Substitutions in a minibinder against an archaeal histone

The target is an archaeal histone: MAIKKLKKETVQTEKKQTTPKKERKNLIIPESVAIRLFKVAGAPRVSKEARDALLNLIAKYGRDVAERAVKFSKHAKRQTITSEDIKLALE

The starting binder, a 66-residue miniprotein: MIKLSKKMLKLAEKLAEVFVNGSDEDVEEILEEIEEEAEEEDEDEEATLITAIAYAFANNIISANS

This is the structural model for those sequences.
Amino acid sequence: MAIKKLKKETVQTEKKQTTPKKERKNLIIPESVAIRLFKVAGAPRVSKEARDALLNLIAKYGRDVAERAVKFSKHAKRQTITSEDIKLALE
Amino acid sequence: MIKLSKKMLKLAEKLAEVFVNGSDEDVEEILEEIEEEAEEEDEDEEATLITAIAYAFANNIISANS
Repeated sequence: MAIKKLKKETVQTEKKQTTPKKERKNLIIPESVAIRLFKVAGAPRVSKEARDALLNLIAKYGRDVAERAVKFSKHAKRQTITSEDIKLALE
Repeated sequence: MIKLSKKMLKLAEKLAEVFVNGSDEDVEEILEEIEEEAEEEDEDEEATLITAIAYAFANNIISANS
């Protein structure tokens, strides 16, 4: 029963392949957005960690929406994504 | 998430542009317009803001991939 776990433990190809990510200006959500959202919700003072957490959640949601919009255009056999595809992805 | 009116969608598209090309003041101005429009439409301000921001970011993601 001597289990050869070693071959499962051999993580020899975990490449540190994270290239220097150039932060594209198109793919950011300004921090002031989070500040405003918290203000509207009644929290005028918010830590930076809380602002960053909210921004990350919104960004994940926005990426999911974009992916769904792409799928809608492909199902319609179109190569151009329209605002209608994004609107539908929000629903 | 709520549905965005056509007027609100235009505001969200402006927001997408100022996310990329605008100053922090430009962003704040558009967010204020969205809040005012949500109030006029008798919509939840928080939900409307979140939805419009998500739309704007998704729009920018799609544009960046073209």

All structures and outcomes here are computational predictions, not measurements.

How do Asn59→Val and Asn65→Gln in the binder look for binding? Unremarkable: predicted binding is about unchanged, so the starting design remains the parent sequence. Val59 only grazes target Ile86, which Asn59 rested against, and position 65 trades a glancing contact with target Arg24 for one with Val70.

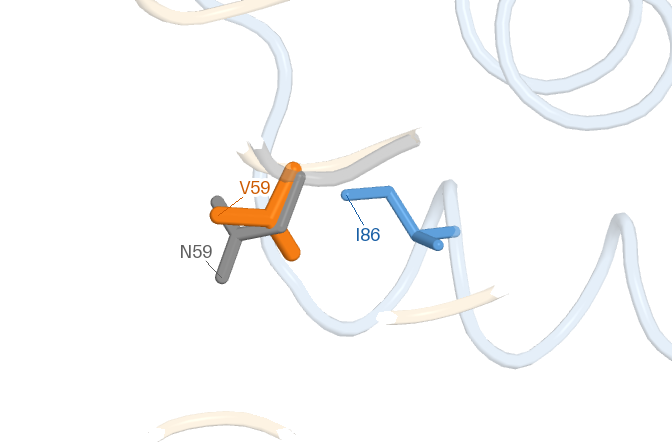
Asn59→Val beside target Ile86, with the old side chain gray, the new one orange and target residues blue. Here and below, any dashes link polar atoms that lie close in one sampled model; the description keeps to bonds found in a majority of the models.

Is there any binding benefit from Leu49→Gly? None; it is a large predicted liability and is dropped. Leu49, in the binder's third helix, lies against target Leu37 and Val40, and the variant cannot be placed reliably. Glycine probably both strips this hydrophobic contact and loosens the helix.

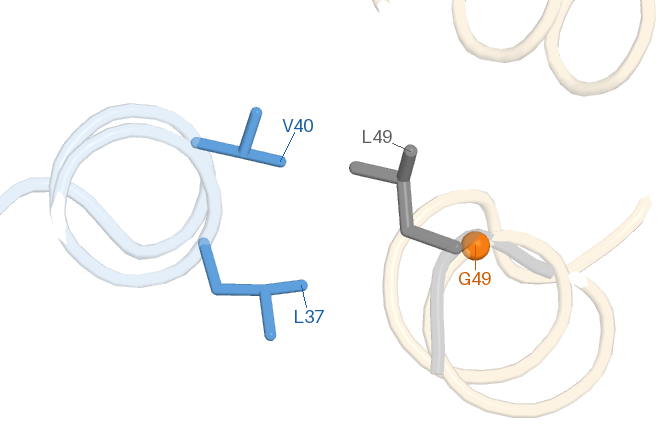
Leu49→Gly, laid onto the parent's pose, with target Leu37 and Val40.

What does Tyr55→Asn do to affinity? It lowers predicted affinity sharply, so Tyr55 stays. The ring covers target Ile86 and Leu90 from the third helix, whereas the variant finds no convincing binding mode. A short, polar amide is likely a poor cover for these nonpolar side chains.

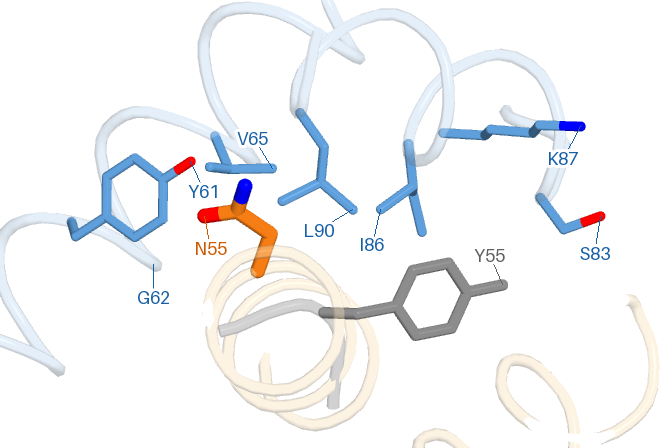
Tyr55→Asn, laid onto the parent's pose, near target Ile86 and Leu90.

Say we engineer Ile53→Ser into the third helix: gain, loss or no real change? A predicted gain, and this becomes the parent sequence. Ile53 pressed on target Val33 and Leu37, while serine just brushes Val33 and Ile58. Binder Ala58 gains target Gly62, and binder Leu49 loses target Val40. Less bulk may let the helix settle differently, though the contacts alone do not explain the gain.

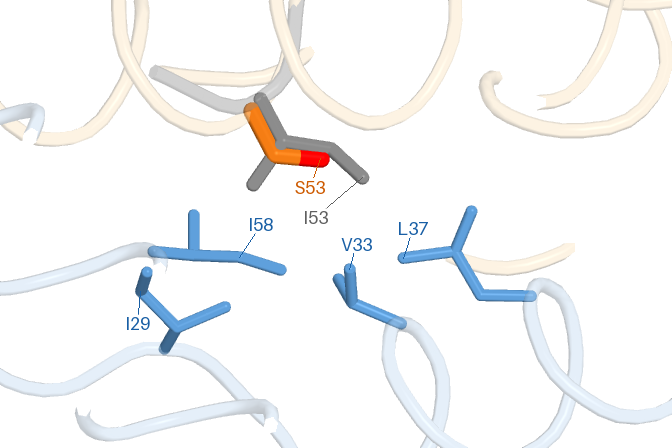
Ile53→Ser among target Ile29, Val33, Leu37 and Ile58.

Does a variant with Leu9→Val and Glu32→Asp gain or lose affinity? It is predicted to gain, and both are kept. Val9, in the first helix, preserves leucine's contact with target Lys87. In the second helix, Asp32 forms a salt bridge with target Arg36, which Glu32 hardly reached in the parent. Binder Leu4 also picks up target Leu90, while binder Val20 leaves target Asn26. The charge pair plausibly helps, but neither substitution is tested alone.

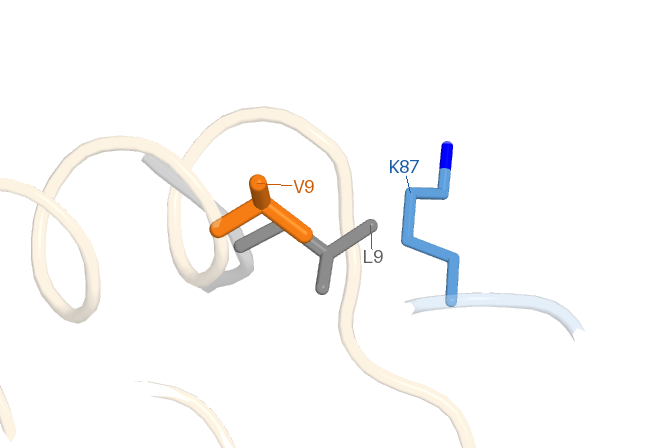
Leu9→Val beside target Lys87.

How does Met1→His look for binding? Very poor: modelled binding deteriorates greatly, and the parent stands. Met1, at the binder's N-terminus, leans on target Tyr61; with histidine, no dependable complex emerges. This parent may rely on methionine to cover that ring.

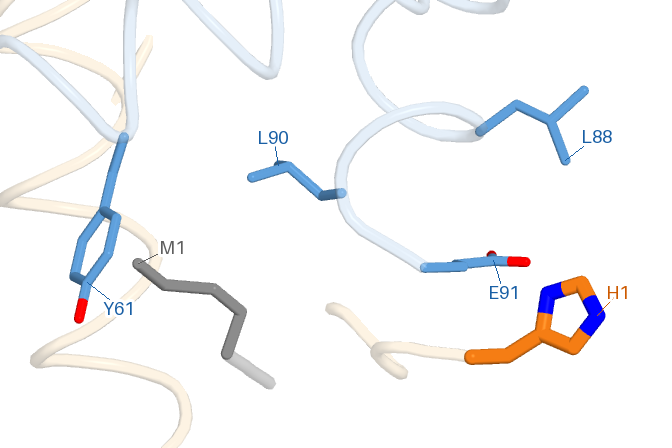
Met1→His, laid onto the parent's pose, near target Tyr61, Leu90 and Glu91.

Does Phe57→His bring any benefit? No, it carries a heavy predicted cost and is set aside. From the third helix, Phe57 contacts target Leu27, Ile28, Ile29, Ala59 and Gly62; histidine keeps only the last two. The binder shifts, its Val9 leaving target Lys87 and its Leu31 leaving target Val33. In this parent, the smaller, more polar ring seems unable to hold the hydrophobic loop.

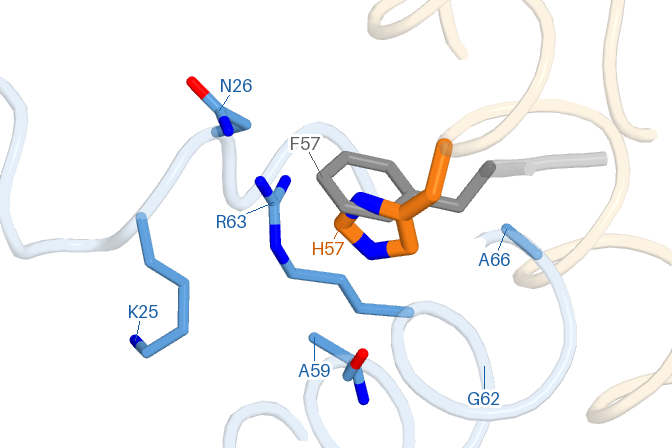
Phe57→His near target Ala59 and Gly62, with the old binder laid onto the new pose.

What do Glu28→Asp, Glu46→Thr and Phe57→Lys do to affinity? They lower it steeply in the prediction, and none is kept. Glu28 bonds to target Ser32 and Arg36, Glu46 lies against target Val40 and hydrogen-bonds to the Ala41 backbone, and Phe57 covers the hydrophobic loop. The variant has no credible pose. Shorter reach or a charge among nonpolar residues could each be responsible.

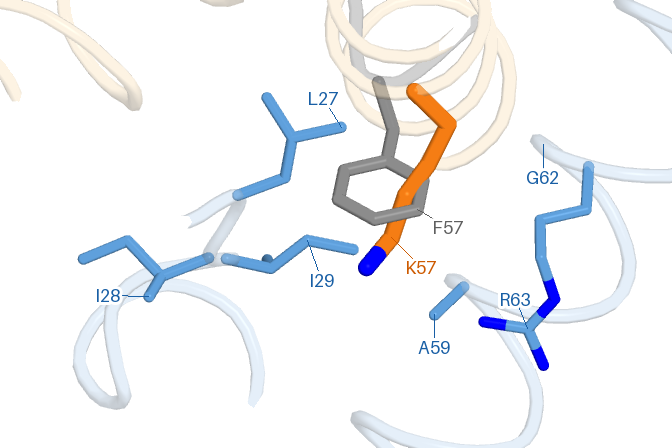
Phe57→Lys, laid onto the parent's pose, near target Leu27, Ile28 and Ile29.

Suppose we introduce Phe19→Tyr in the first helix: gain, loss or no change? A large predicted loss, so Phe19 stays. Tyrosine retains phenylalanine's contacts with target Ile29, Pro30 and Val33, adding Leu27 and a backbone hydrogen bond with Arg24. Yet the binder moves, and its Phe57 loses target Ile28. Accommodating the hydroxyl may disturb the wider fit.

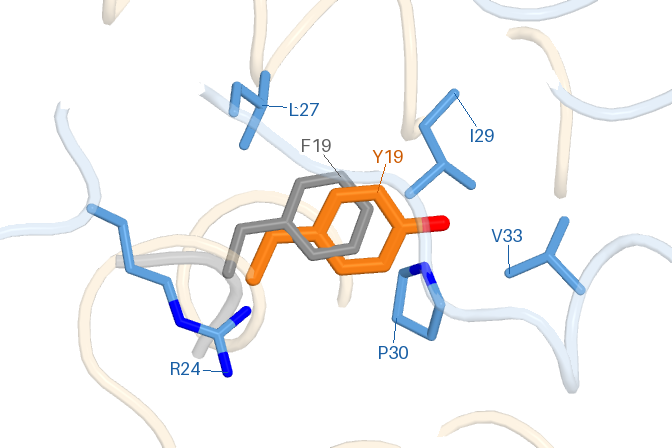
Phe19→Tyr with target Arg24, Leu27, Ile29, Pro30 and Val33, the old binder laid onto the new pose.

Do Glu35→Leu, Phe57→His and Asn59→Tyr together gain or lose affinity? They gain in the model, and all three enter the parent sequence. Leu35, in the second helix, gives up a salt bridge with target Arg36 but lies against both Arg36 and Val40. Tyr59 keeps the contact with target Ile86, and His57 now holds all of phenylalanine's partners. Its companions apparently compensate for a substitution that was harmful alone, though their shares are unknown.

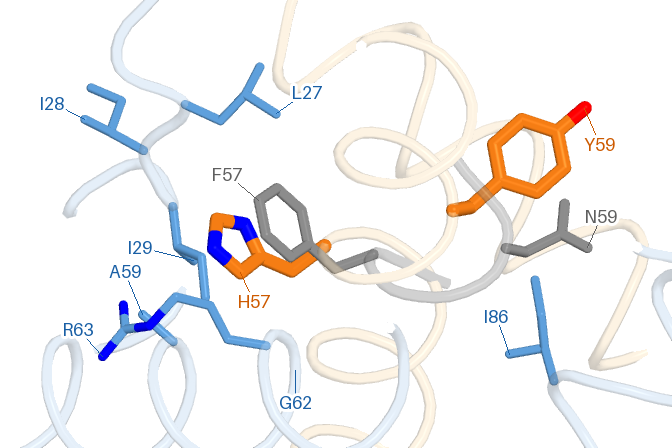
Phe57→His and Asn59→Tyr with target Leu27, Ile28, Ile29 and Ile86.

How do Glu28→Leu and Leu35→His look? Poor: predicted binding deteriorates, and both are dropped. Leu28 meets target Ser32 but forfeits the salt bridge with Arg36. His35 hydrogen-bonds to that arginine and still touches target Val40, which binder Leu49 regains. The hydrogen bond may be a weak replacement for the charge pair.

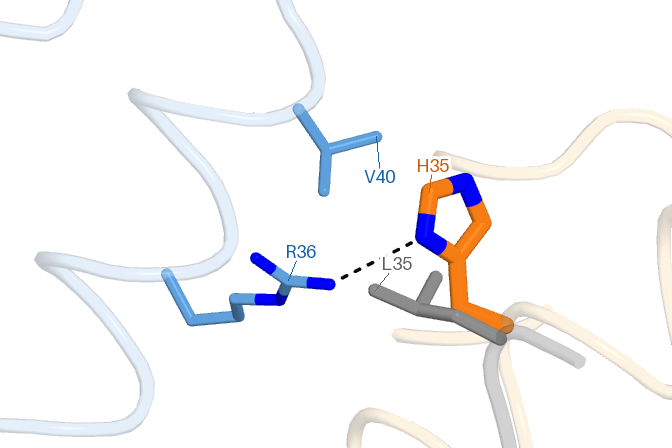
Leu35→His with target Arg36 and Val40.

Is anything gained from Leu4→Asp with Tyr55→Phe? No, the pair is a severe predicted liability and is discarded. Leu4, in the N-terminal loop, and Tyr55 both rest on target Leu90, and the variant has no trustworthy placement. A carboxylate beside that leucine seems likelier to hurt than a lost hydroxyl, but this round cannot separate them.

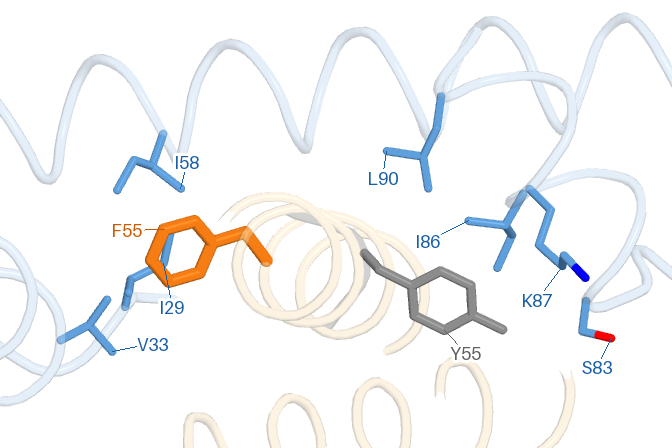
Tyr55→Phe, laid onto the parent's pose, near target Ile86 and Leu90.

What do Met1→His, Ile30→Val, Thr51→Glu and Tyr55→Phe do to affinity? They raise predicted affinity, and all are carried forward. His1 leaves target Tyr61 and skims Leu90, while Glu51 takes the opposite route from threonine's place on Leu90, lying against Tyr61 and hydrogen-bonding to it. That handover may be why histidine is now tolerated. Phe55 adds target Ser83 and Lys87 to Ile86 and Leu90; position 30 has no steady target contact either way. Binder Lys3, Glu13 and Glu28 also gain target Glu91, Ser83 and Ser32, respectively. Credit belongs to the set.

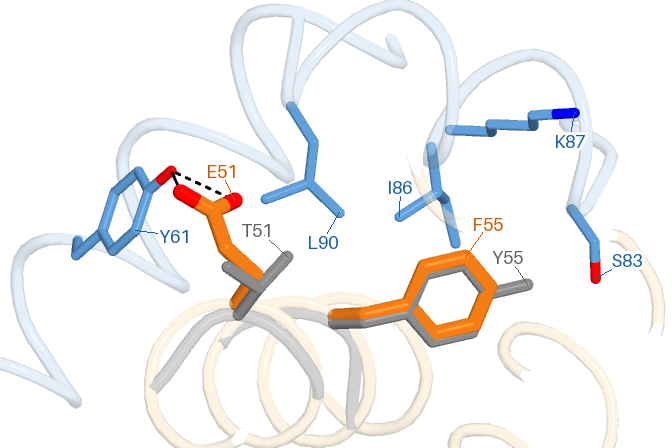
Tyr55→Phe and Thr51→Glu with target Tyr61, Ser83, Ile86, Lys87 and Leu90.

Say we install Phe19→Leu and Glu28→His: gain, loss or no change? A major predicted loss, leaving the parent as it is. Phe19 covers target Ile29, Pro30 and Val33, and Glu28 touches target Ser32 and pairs with Arg36. The variant cannot be positioned with confidence; losing either the ring or the charge could account for that.

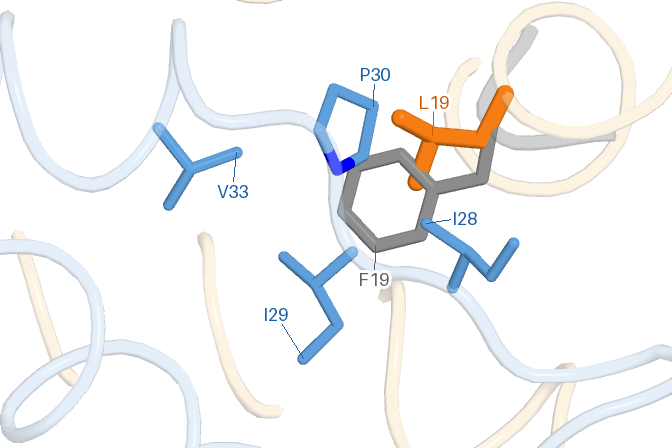
Phe19→Leu, laid onto the parent's pose, near target Ile29, Pro30 and Val33.

Does the Glu51→Asp variant gain or lose affinity? It is predicted to lose a great deal, so Glu51 stays. Glutamate's packing and hydrogen bond with target Tyr61 give way to an uncertain complex. Aspartate has the same charge but is one methylene shorter, suggesting that reach matters once Met1 is gone.

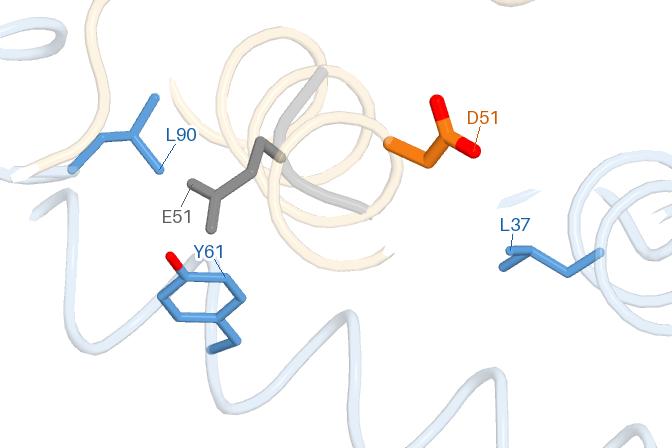
Glu51→Asp, laid onto the parent's pose, with target Leu37, Tyr61 and Leu90.

How do His57→Trp and Ile62→Trp look? Very poor: computed binding falls markedly, and neither is kept. Trp57 adds target Ile28 and a hydrogen bond to the Ala59 backbone. Trp62 keeps target Ile81 but exchanges Ala66 and Ile86 for Val70. Binder Ala58 gains target Ile86, while binder Ile61 loses target Leu27 and Ala66. Two bulky rings probably crowd this end of the third helix.

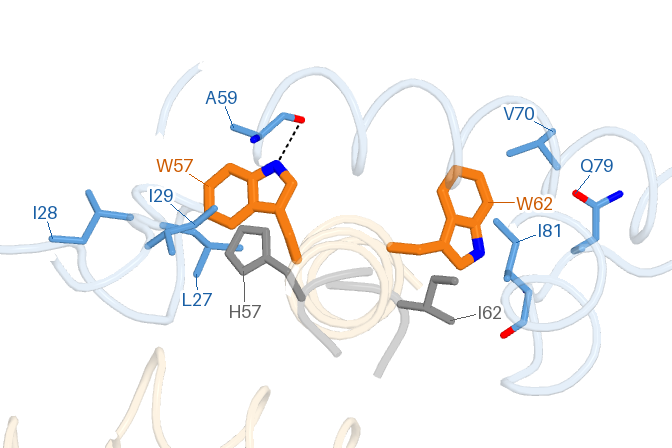
His57→Trp and Ile62→Trp with target Leu27, Ile28, Ala59, Val70 and Ile81.

Is there any benefit from Ala58→Thr and Ile61→Val? None; the predicted harm is large, and both are dropped. Ala58 sits against target Val65 and Ala66, and Ile61 spans target Leu27, Arg63 and Ala66. No reliable pose survives. Threonine may be too big for its niche, or valine too short for its span.

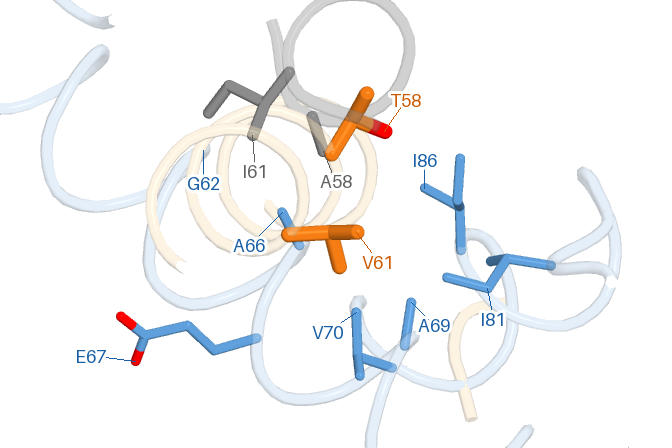
Ala58→Thr and Ile61→Val, laid onto the parent's pose, near target Gly62 and Ala66.

What does Ser23→Thr do to affinity? Nothing meaningful; predicted affinity holds steady, and the parent is retained. Neither side chain in this binder loop contacts the target steadily, and binder Glu28 losing target Ser32 appears to matter little.

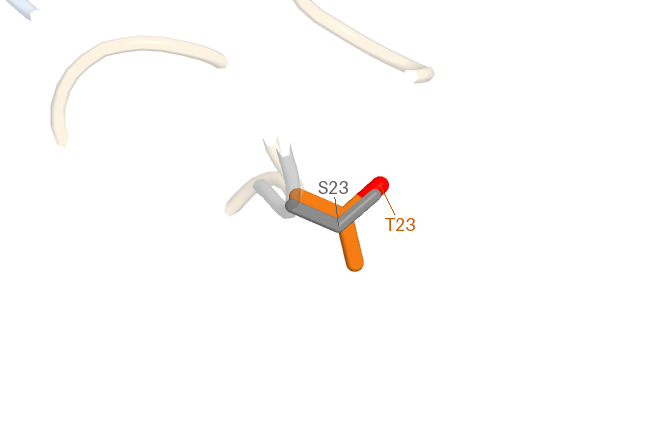
Ser23→Thr, with no target residue close enough to draw.

The best design comes from the thirteenth round, with a confidently modelled interface and far better predicted binding than the start: HIKLSKKMVKLAEKLAEVFVNGSDEDVEEVLDEILEEAEEEDEDEEATLIEASAFAHAYNIISANS

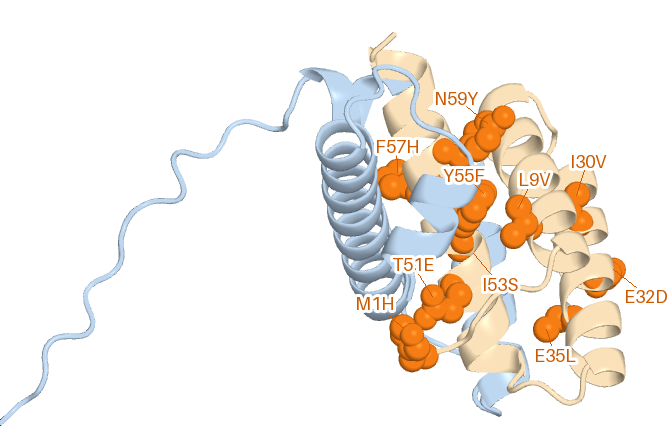
The final complex, target pale blue and binder pale orange, with side chains that differ from the start as orange spheres.

The predictions favor a largely hydrophobic third helix on the binder: leucine at 49 against target Leu37, an aromatic ring at 55 over target Ile86 and Leu90, small residues at 53 and 58, and isoleucines at 61 and 62 around target Ala66. Position 57 takes phenylalanine or, in the right company, histidine. Beyond that helix, they favor Phe19 on target Ile29, Pro30 and Val33, and Leu4 on target Leu90. Target Arg36 suits acidic partners at binder positions 28 and 32, with Leu35 alongside, and target Tyr61 appears to need cover from binder Met1 or Glu51.

They disfavor glycine at 49, asparagine at 55, tyrosine at 19, aspartate at 51, paired tryptophans at 57 and 62, and combinations that put a charge at 4 or 57. Added contacts do not guarantee better predicted binding, and a substitution that hurts alone can fit once other positions change.